The site on this HepT-like domain-containing protein from the Terrabacteria group posed a problem of mixed chemistry. Leucine, proline and tryptophan side chains offered nonpolar surface across a loop and a neighbouring helix, but lay among glutamines, hydroxyl groups and charged residues. A binder had to cover the former without depriving the latter of hydrogen-bonding partners. The binder was a 118-residue nanobody (VHH). All structures and changes in binding described here were computed; none was measured.

Target sequence: MSHDDYRVLAARIRAELEDIERVVDKAERAVRLIHQQPEEDLYVDAAAHNLHDFYSALERLFLQIAKVVDRSVPEGERWHRDLLEQMCLPMSTLRPSVIEANTASQLDEYLRFRHVVRNVYSFHIHPQRVVQLVDAMRPLFQEVAEQLKQFAQLLEQWSGEAERG

Starting nanobody: QVQLVESGGGLVQAGGSLRLSCVVSGSISRIYLVGWYRQAPGKQRELVAAILDGGDTNYVDSVKGRFTISKDNAKKTVYLQMNSLKPEDTADYFCNLYAFGSPAANVWGQGTQVTVSS

The predicted pose of the binder on its target:
Amino acid sequence: MSHDDYRVLAARIRAELEDIERVVDKAERAVRLIHQQPEEDLYVDAAAHNLHDFYSALERLFLQIAKVVDRSVPEGERWHRDLLEQMCLPMSTLRPSVIEANTASQLDEYLRFRHVVRNVYSFHIHPQRVVQLVDAMRPLFQEVAEQLKQFAQLLEQWSGEAERG
Amino acid sequence: QVQLVESGGGLVQAGGSLRLSCVVSGSISRIYLVGWYRQAPGKQRELVAAILDGGDTNYVDSVKGRFTISKDNAKKTVYLQMNSLKPEDTADYFCNLYAFGSPAANVWGQGTQVTVSS
Repeated sequence: MSHDDYRVLAARIRAELEDIERVVDKAERAVRLIHQQPEEDLYVDAAAHNLHDFYSALERLFLQIAKVVDRSVPEGERWHRDLLEQMCLPMSTLRPSVIEANTASQLDEYLRFRHVVRNVYSFHIHPQRVVQLVDAMRPLFQEVAEQLKQFAQLLEQWSGEAERG
Repeated sequence: QVQLVESGGGLVQAGGSLRLSCVVSGSISRIYLVGWYRQAPGKQRELVAAILDGGDTNYVDSVKGRFTISKDNAKKTVYLQMNSLKPEDTADYFCNLYAFGSPAANVWGQGTQVTVSS
């Protein structure tokens, strides 16, 4: 275990959150266009793509935390859900929970929706479901971003970089 | 607001013992981590020992078997029992409380000096 690995991970968390906010911005723009032109299905596809990217980017951060900090990455058919659950638990490596259980419960809706989007031929995605998920997306992003920033601060303290506050 | 006050530092001969205390005042979140850190002159501050609210502990390798972190919830106090002290343990020792949730807290004490003479 290297203190430099924690410092790098903290920096990556902070940088990725900026990119994820841009994904949220794009999803919101797509929903505004859906409302303006409700017969146009291309904007529904754009919103769905950004919902997919939202969860995928968070999951990449969770994978790096599991790999670098926990030294234990879930395997098997349910690894996506197991990884999200792992982020809610304090771990034997003495890290606290990365995200709160309520935040993880909300993220689960986006994980399940991503499964639908990944099955390429799902032309049955209901536009109302896409709009509902995008409408809830920014408050959820603000919650998870704050929690990840708090975790990044802990990593920085353990690396000795920002310990004096 | 949360405040931390350390005590128990001082001058001790090599092989001796000291017990540091960190008294926590104010409200804290449900999920927290309390750590003892140290900073020797010219060095970066490093974690020494930590305890989670549930009681799990961890230590840096250089102090394993010599130092013990513990807590007394009734007194809102976290202790660092330091045995078999070595000159290289000489440092300012700081308590840090990290509380995850709403509101978040990340609070340091003012530190207590430990000097181990050969």

Numbering is sequential along each chain and follows no antibody scheme. In the starting model, the nanobody's CDR2 lay against target Leu94, and its CDR1 against target Leu154. CDR3 reached from the target loop around Pro96 to the helix bearing Gln150 and Gln157. Each substitution was made in the current lead, initially this starting nanobody.

## Variant 1: V34I

Predicted binding after V34I was far worse than that of the current lead. Val34, in CDR1, had no persistent target contact, yet with isoleucine the complex could not be modelled reliably. The contacts did not explain this, although the extra carbon may have disturbed the nanobody's own packing.

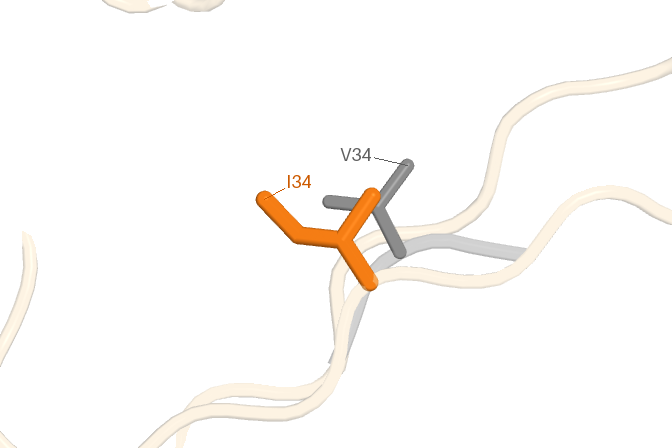
V34I is shown with the old side chain in gray and the new in orange; target residues, blue in these close-ups, are too distant to appear. Only one of the repeated predictions is pictured each time, with dashes for its possible hydrogen bonds; the discussion ignores those that don't recur across predictions.

## Variant 2: L33I

L33I amounted to a downgrade in predicted binding. Leu33 of CDR1 had packed against target Leu154, whereas the isoleucine variant had no dependable placement. Because the two residues are isomers, shape was a likelier cause than hydrophobicity.

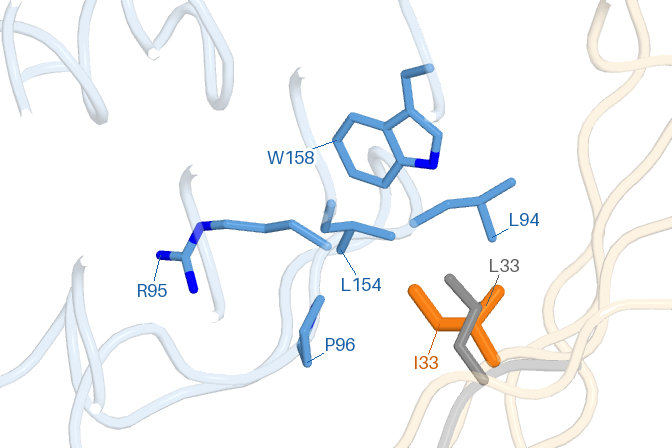
L33I is shown with target Leu94, Arg95, Pro96, Leu154 and Trp158.

## Variant 3: A50D

The nanobody with A50D was predicted to underperform the current lead by a wide margin. Ala50 of CDR2 had rested against target Leu94, and aspartate left the binding geometry unresolved. A carboxylate beside leucine would probably lose hydration without gaining a polar partner.

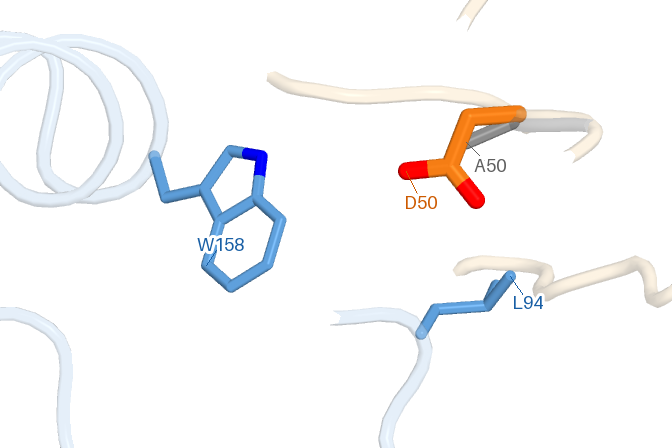
A50D, overlaid on the earlier pose, is shown with target Leu94 and Trp158.

## Variant 4: N106S

N106S was classed as strongly affinity-reducing in the prediction. Asn106 of CDR3 had packed against target Gln153 and hydrogen-bonded to target Gln157. No credible complex emerged with serine, which is also polar but may have been too short to replace the amide.

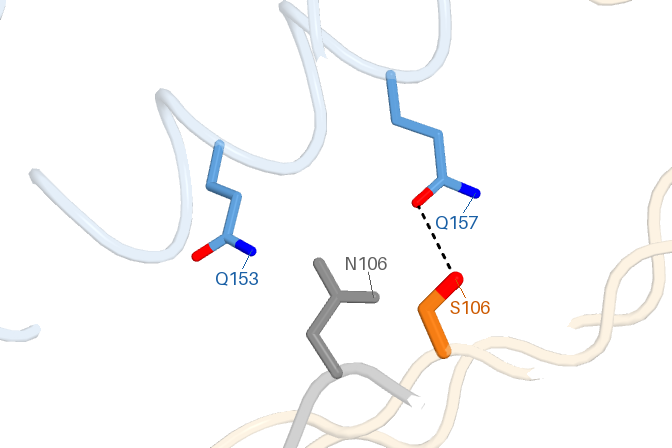
N106S is shown with target Gln153 and Gln157.

## Variant 5: N58V

Computed binding after N58V fell far below that of the current lead. Asn58 of CDR2 had lain against target Leu94, and the valine variant could not be positioned with confidence. Although valine might seem a natural partner for leucine, it cannot hydrogen-bond through its side chain, which may have mattered beside this partly polar loop.

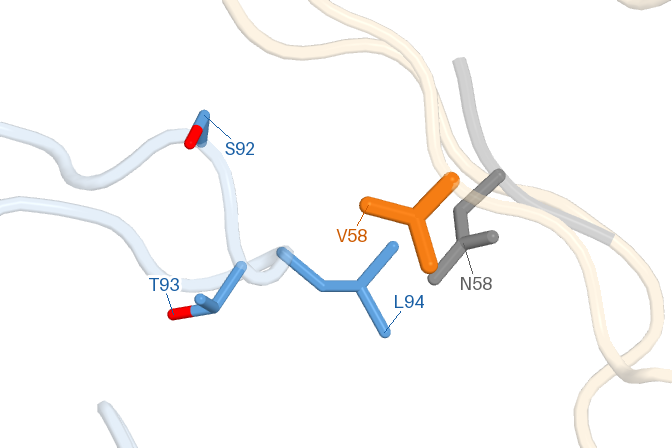
N58V is shown with target Ser92, Thr93 and Leu94.

## Variant 6: R30K

R30K represented a predicted upgrade to binding, and this variant became the current lead. Neither arginine nor lysine at this CDR1 position maintained contact with the target, and both are positively charged. The contacts therefore offered no explanation.

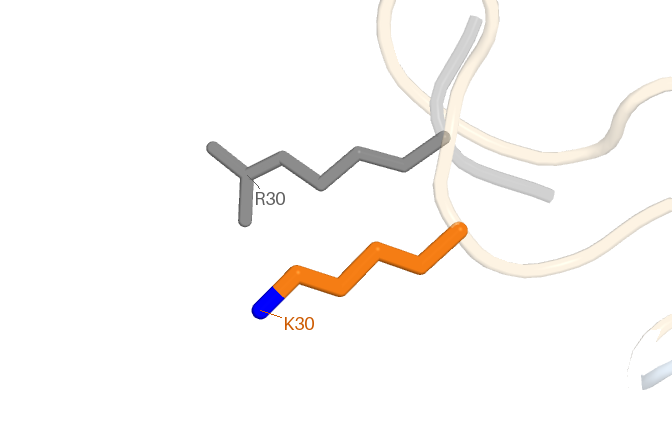
R30K is shown with no target residue near enough to draw.

## Variant 7: L52F

The nanobody with L52F was predicted to outbind the current lead and replaced it. Leu52 of CDR2 had packed only against target Leu94, while Phe52 also covered target Thr93 and Arg95. The broad ring plausibly fitted this stretch of loop more fully.

Elsewhere, framework Tyr37 gained packing and a hydrogen bond with target Trp158, and CDR2 Asp56 gained a hydrogen bond to target Ser92. The nanobody's Asn58 lost its packing against target Leu94.

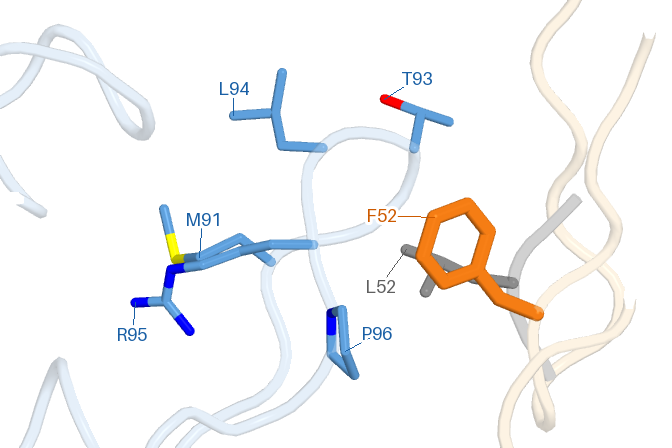
L52F is shown with target Met91, Thr93, Leu94, Arg95 and Pro96.

## Variant 8: Y98L

The prediction marked Y98L as strongly affinity-reducing. Tyr98 of CDR3 had bridged loop and helix, packing against target Pro96, Gln150 and Leu154 and hydrogen-bonding to the backbone of target Gln150 and Phe151. Leucine yielded no trustworthy model, presumably because it supplied neither the ring nor the hydroxyl.

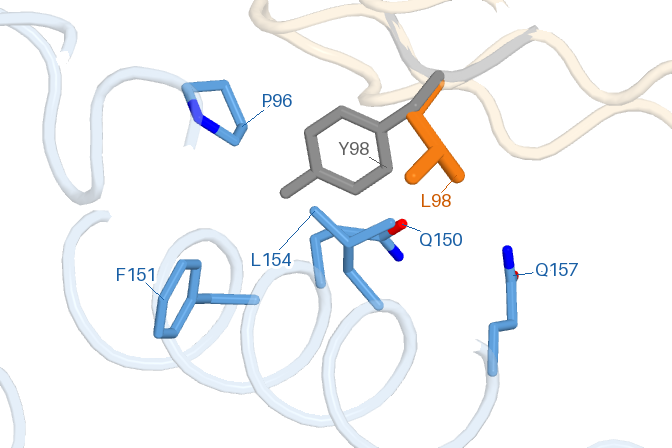
Y98L, overlaid on the earlier pose, is shown with target Pro96, Gln150, Phe151, Leu154 and Gln157.

## Variant 9: G54D

Binding after G54D was predicted to be much weaker than that of the current lead. Gly54 of CDR2 had no lasting target contact, but aspartate left the nanobody's placement uncertain. The contacts gave no reason; the loop may have needed a backbone conformation that favors glycine.

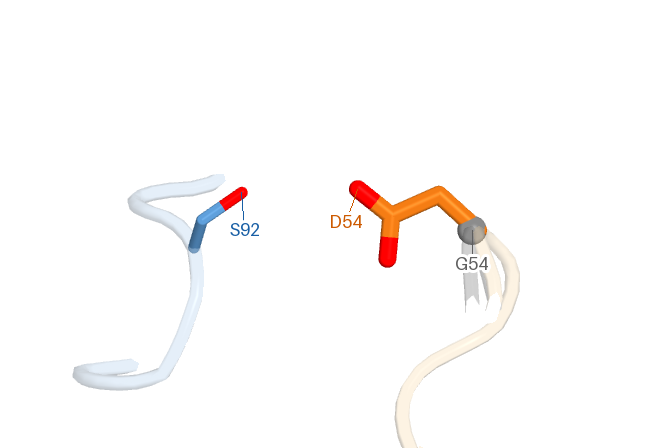
G54D, overlaid on the earlier pose, is shown with target Ser92.

## Variant 10: L33V

L33V counted as an upgrade in computed binding and was carried forward. In the preceding lead, Leu33 had packed against target Leu154 and Trp158, whereas Val33 only grazed Trp158. The adjacent CDR1 residue, Tyr32, gained packing against target Ser92 and hydrogen bonds to the backbone of target Ser92 and Arg95. Meanwhile, the nanobody's Tyr37 lost its interactions with target Trp158, and its Phe52 moved off target Leu94.

A smaller side chain may have let CDR1 settle closer to the target loop. Isoleucine would not have freed that space, although it was tested in an earlier background.

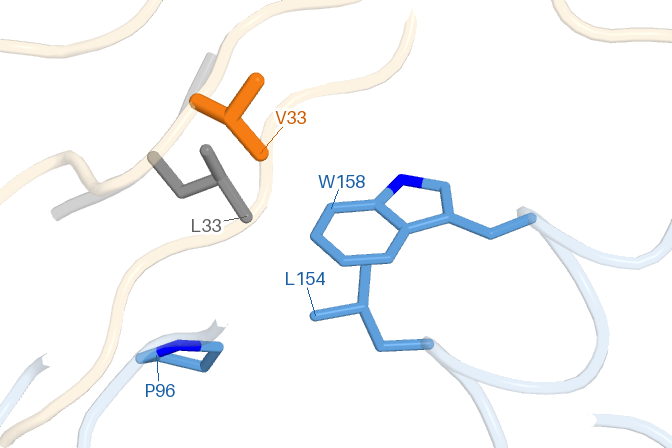
L33V is shown with target Pro96, Leu154 and Trp158.

## Variant 11: Y98L

With Val33 now present, the nanobody carrying Y98L was predicted to fall far short of the current lead. Tyr98 had still packed against target Pro96, Gln150 and Leu154 and bonded to the Gln150 backbone. Leucine again gave no well-defined complex, suggesting that the CDR1 change had not relieved the dependence on this side chain.

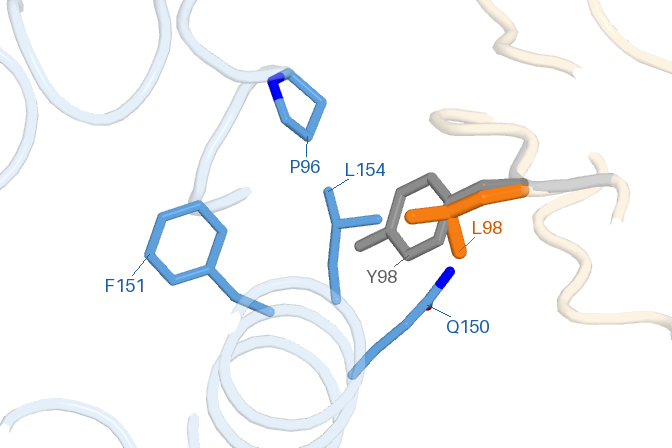
Y98L, overlaid on the earlier pose, is shown with target Pro96, Gln150, Phe151 and Leu154.

## Variant 12: G54D

In the Val33 background, G54D was scored as strongly affinity-reducing by prediction. As before, Gly54 had no regular target contact and the aspartate variant lacked a reliable orientation. Loop strain or repulsion from the nanobody's nearby aspartates remained possible but unproven causes.

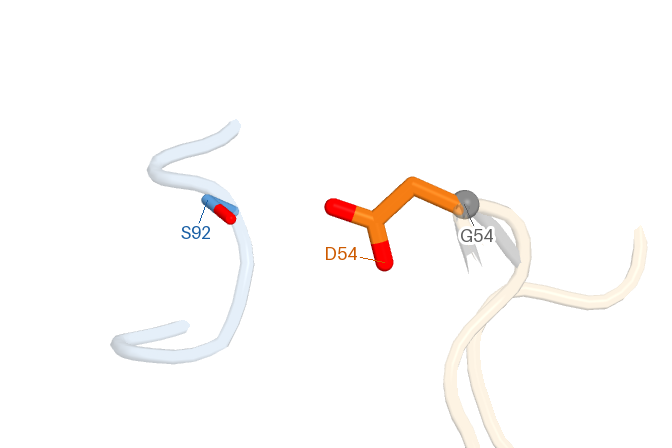
G54D, overlaid on the earlier pose, is shown with target Ser92.

## Variant 13: D56G

Modelled binding after D56G was far poorer than that of the current lead. Asp56 of CDR2 had packed against target Thr93, and glycine produced no convincing arrangement of the two proteins. Besides removing that contact, it would have created a run of three glycines, probably loosening CDR2.

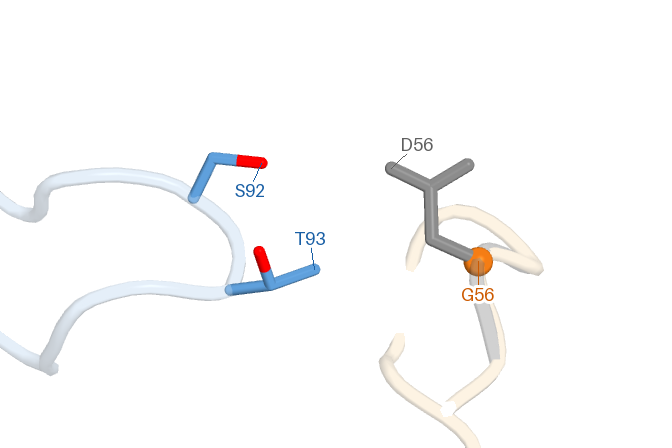
D56G, overlaid on the earlier pose, is shown with target Ser92 and Thr93.

## Variant 14: F52A

F52A was a severe downgrade to predicted binding. In this lead, Phe52 had packed against target Thr93 and Trp158; with alanine, the interface could not be defined. A methyl group probably left too much of that surface uncovered, consistent with the earlier preference for phenylalanine over leucine.

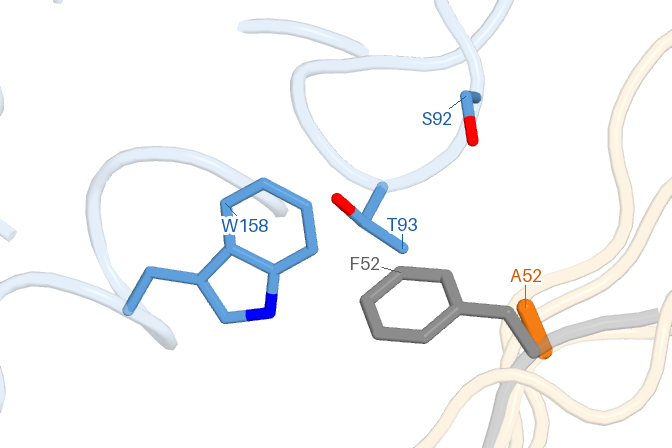
F52A, overlaid on the earlier pose, is shown with target Ser92, Thr93 and Trp158.

## Variant 15: Y98F

The nanobody with Y98F was predicted to underperform the current lead. Phe98 kept the packing against target Gln150 and Leu154 and added target Gln153, but lost target Pro96 and the hydrogen bond to the Gln150 backbone. The nanobody's Phe100 shifted from target Ser97 and Val98 to Pro96 and Gln150. Its Tyr32 stopped packing against target Ser92, to which its Asp56 gained a hydrogen bond.

The penalty was milder than with leucine, suggesting that the ring provided much of the fit while the hydroxyl held it in register.

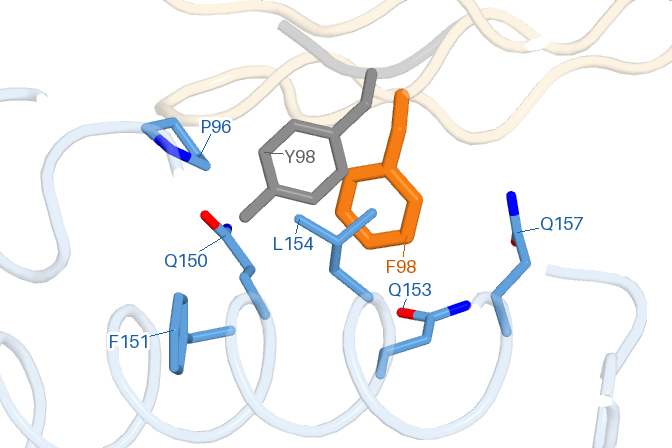
Y98F is shown with target Pro96, Gln150, Phe151, Gln153, Leu154 and Gln157.

## Variant 16: F52S

The computed effect of F52S was strongly affinity-reducing. It removed the ring that had lain against target Thr93 and Trp158, and no secure binding mode was found. Serine fared like alanine, so a hydroxyl apparently could not compensate for the missing bulk.

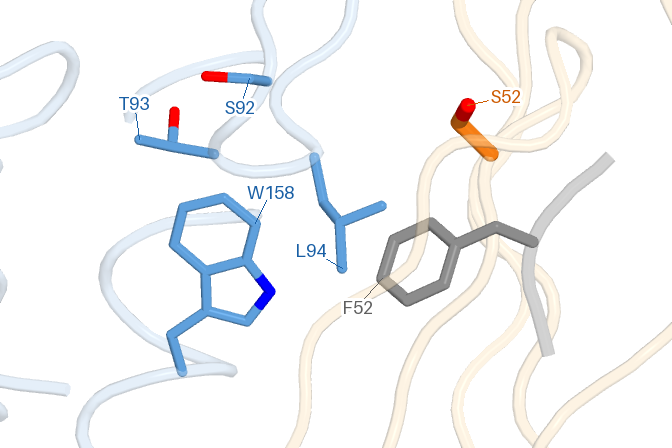
F52S is shown with target Ser92, Thr93, Leu94 and Trp158.

## Variant 17: Y32R

Predicted binding after Y32R was much worse than that of the current lead. Tyr32 had packed against target Ser92, Arg95, Pro96 and Trp158, with hydrogen bonds to the backbone of Ser92 and Arg95. The arginine variant could not be placed reliably. A flexible cation was probably a poor replacement for the ring, particularly near target Arg95.

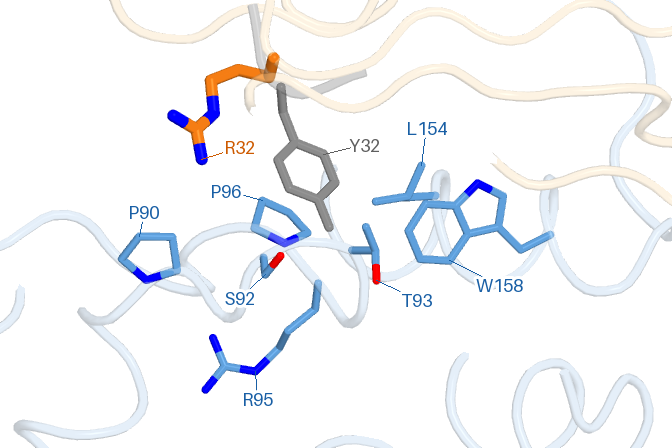
Y32R, overlaid on the earlier pose, is shown with target Pro90, Ser92, Thr93, Arg95, Pro96, Leu154 and Trp158.

## Variant 18: S102R

S102R provided an upgrade in predicted binding and was retained. Ser102 of CDR3 had hydrogen-bonded to target Glu100, and Arg102 formed a salt bridge with it, adding charge complementarity.

The nanobody also shifted on the target. Its Ile31 gained packing against target Pro96, its Tyr37 regained the hydrogen bond to target Trp158, and its Phe52 returned to target Leu94. Its Tyr32 lost the Ser92 packing and both backbone hydrogen bonds to the target loop. The gain may therefore have reflected this rearrangement as well as the salt bridge.

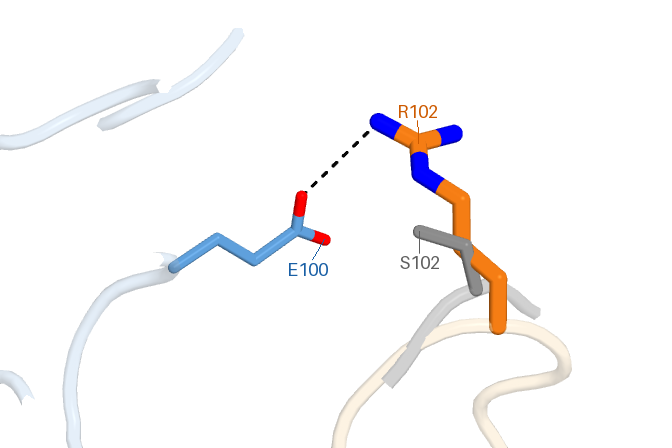
S102R is shown with target Glu100.

## Final design and preferences of the site

The best design carried R30K+L33V+L52F+S102R. Its interface was modelled with confidence, and its predicted binding was far better than that of the starting nanobody.

Final nanobody: QVQLVESGGGLVQAGGSLRLSCVVSGSISKIYVVGWYRQAPGKQRELVAAIFDGGDTNYVDSVKGRFTISKDNAKKTVYLQMNSLKPEDTADYFCNLYAFGRPAANVWGQGTQVTVSS

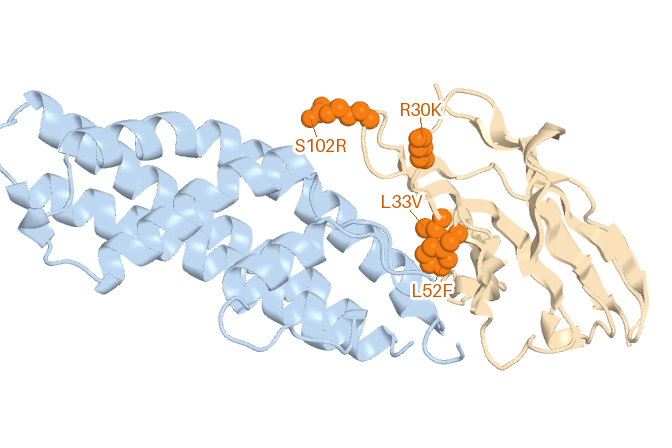
The whole final complex is shown with the target in pale blue, the nanobody in pale orange and side chains differing from the start as orange spheres.

The predictions favored aromatic side chains at two nanobody positions in particular: Phe52 over target Thr93, Leu94 and Arg95, and Tyr98 between target Pro96 and Leu154, hydrogen-bonded to the Gln150 backbone. The nanobody's Phe100 covered target Ser97 through Glu100, although it was never varied. Around target Trp158, a small nonpolar residue was preferred at nanobody position 33, accompanied by framework Tyr37 and Leu47.

Polar groups were favored where the target offered a partner. In the final model, Arg102 paired with target Glu100, Asp56 with target Ser92, Asn58 with the backbone of target Thr93, and Asn96 and Asn106 with target Gln157.

The predictions argued against small residues at nanobody position 52, loss of the ring or hydroxyl at 98, aspartate at 50, arginine at 32, isoleucine at 33, and the tested replacements of Asp56, Asn58 and Asn106. They also favored keeping the nanobody's Val34 and Gly54 and adopting Lys30, so positions without steady target contacts could not be assumed free to vary.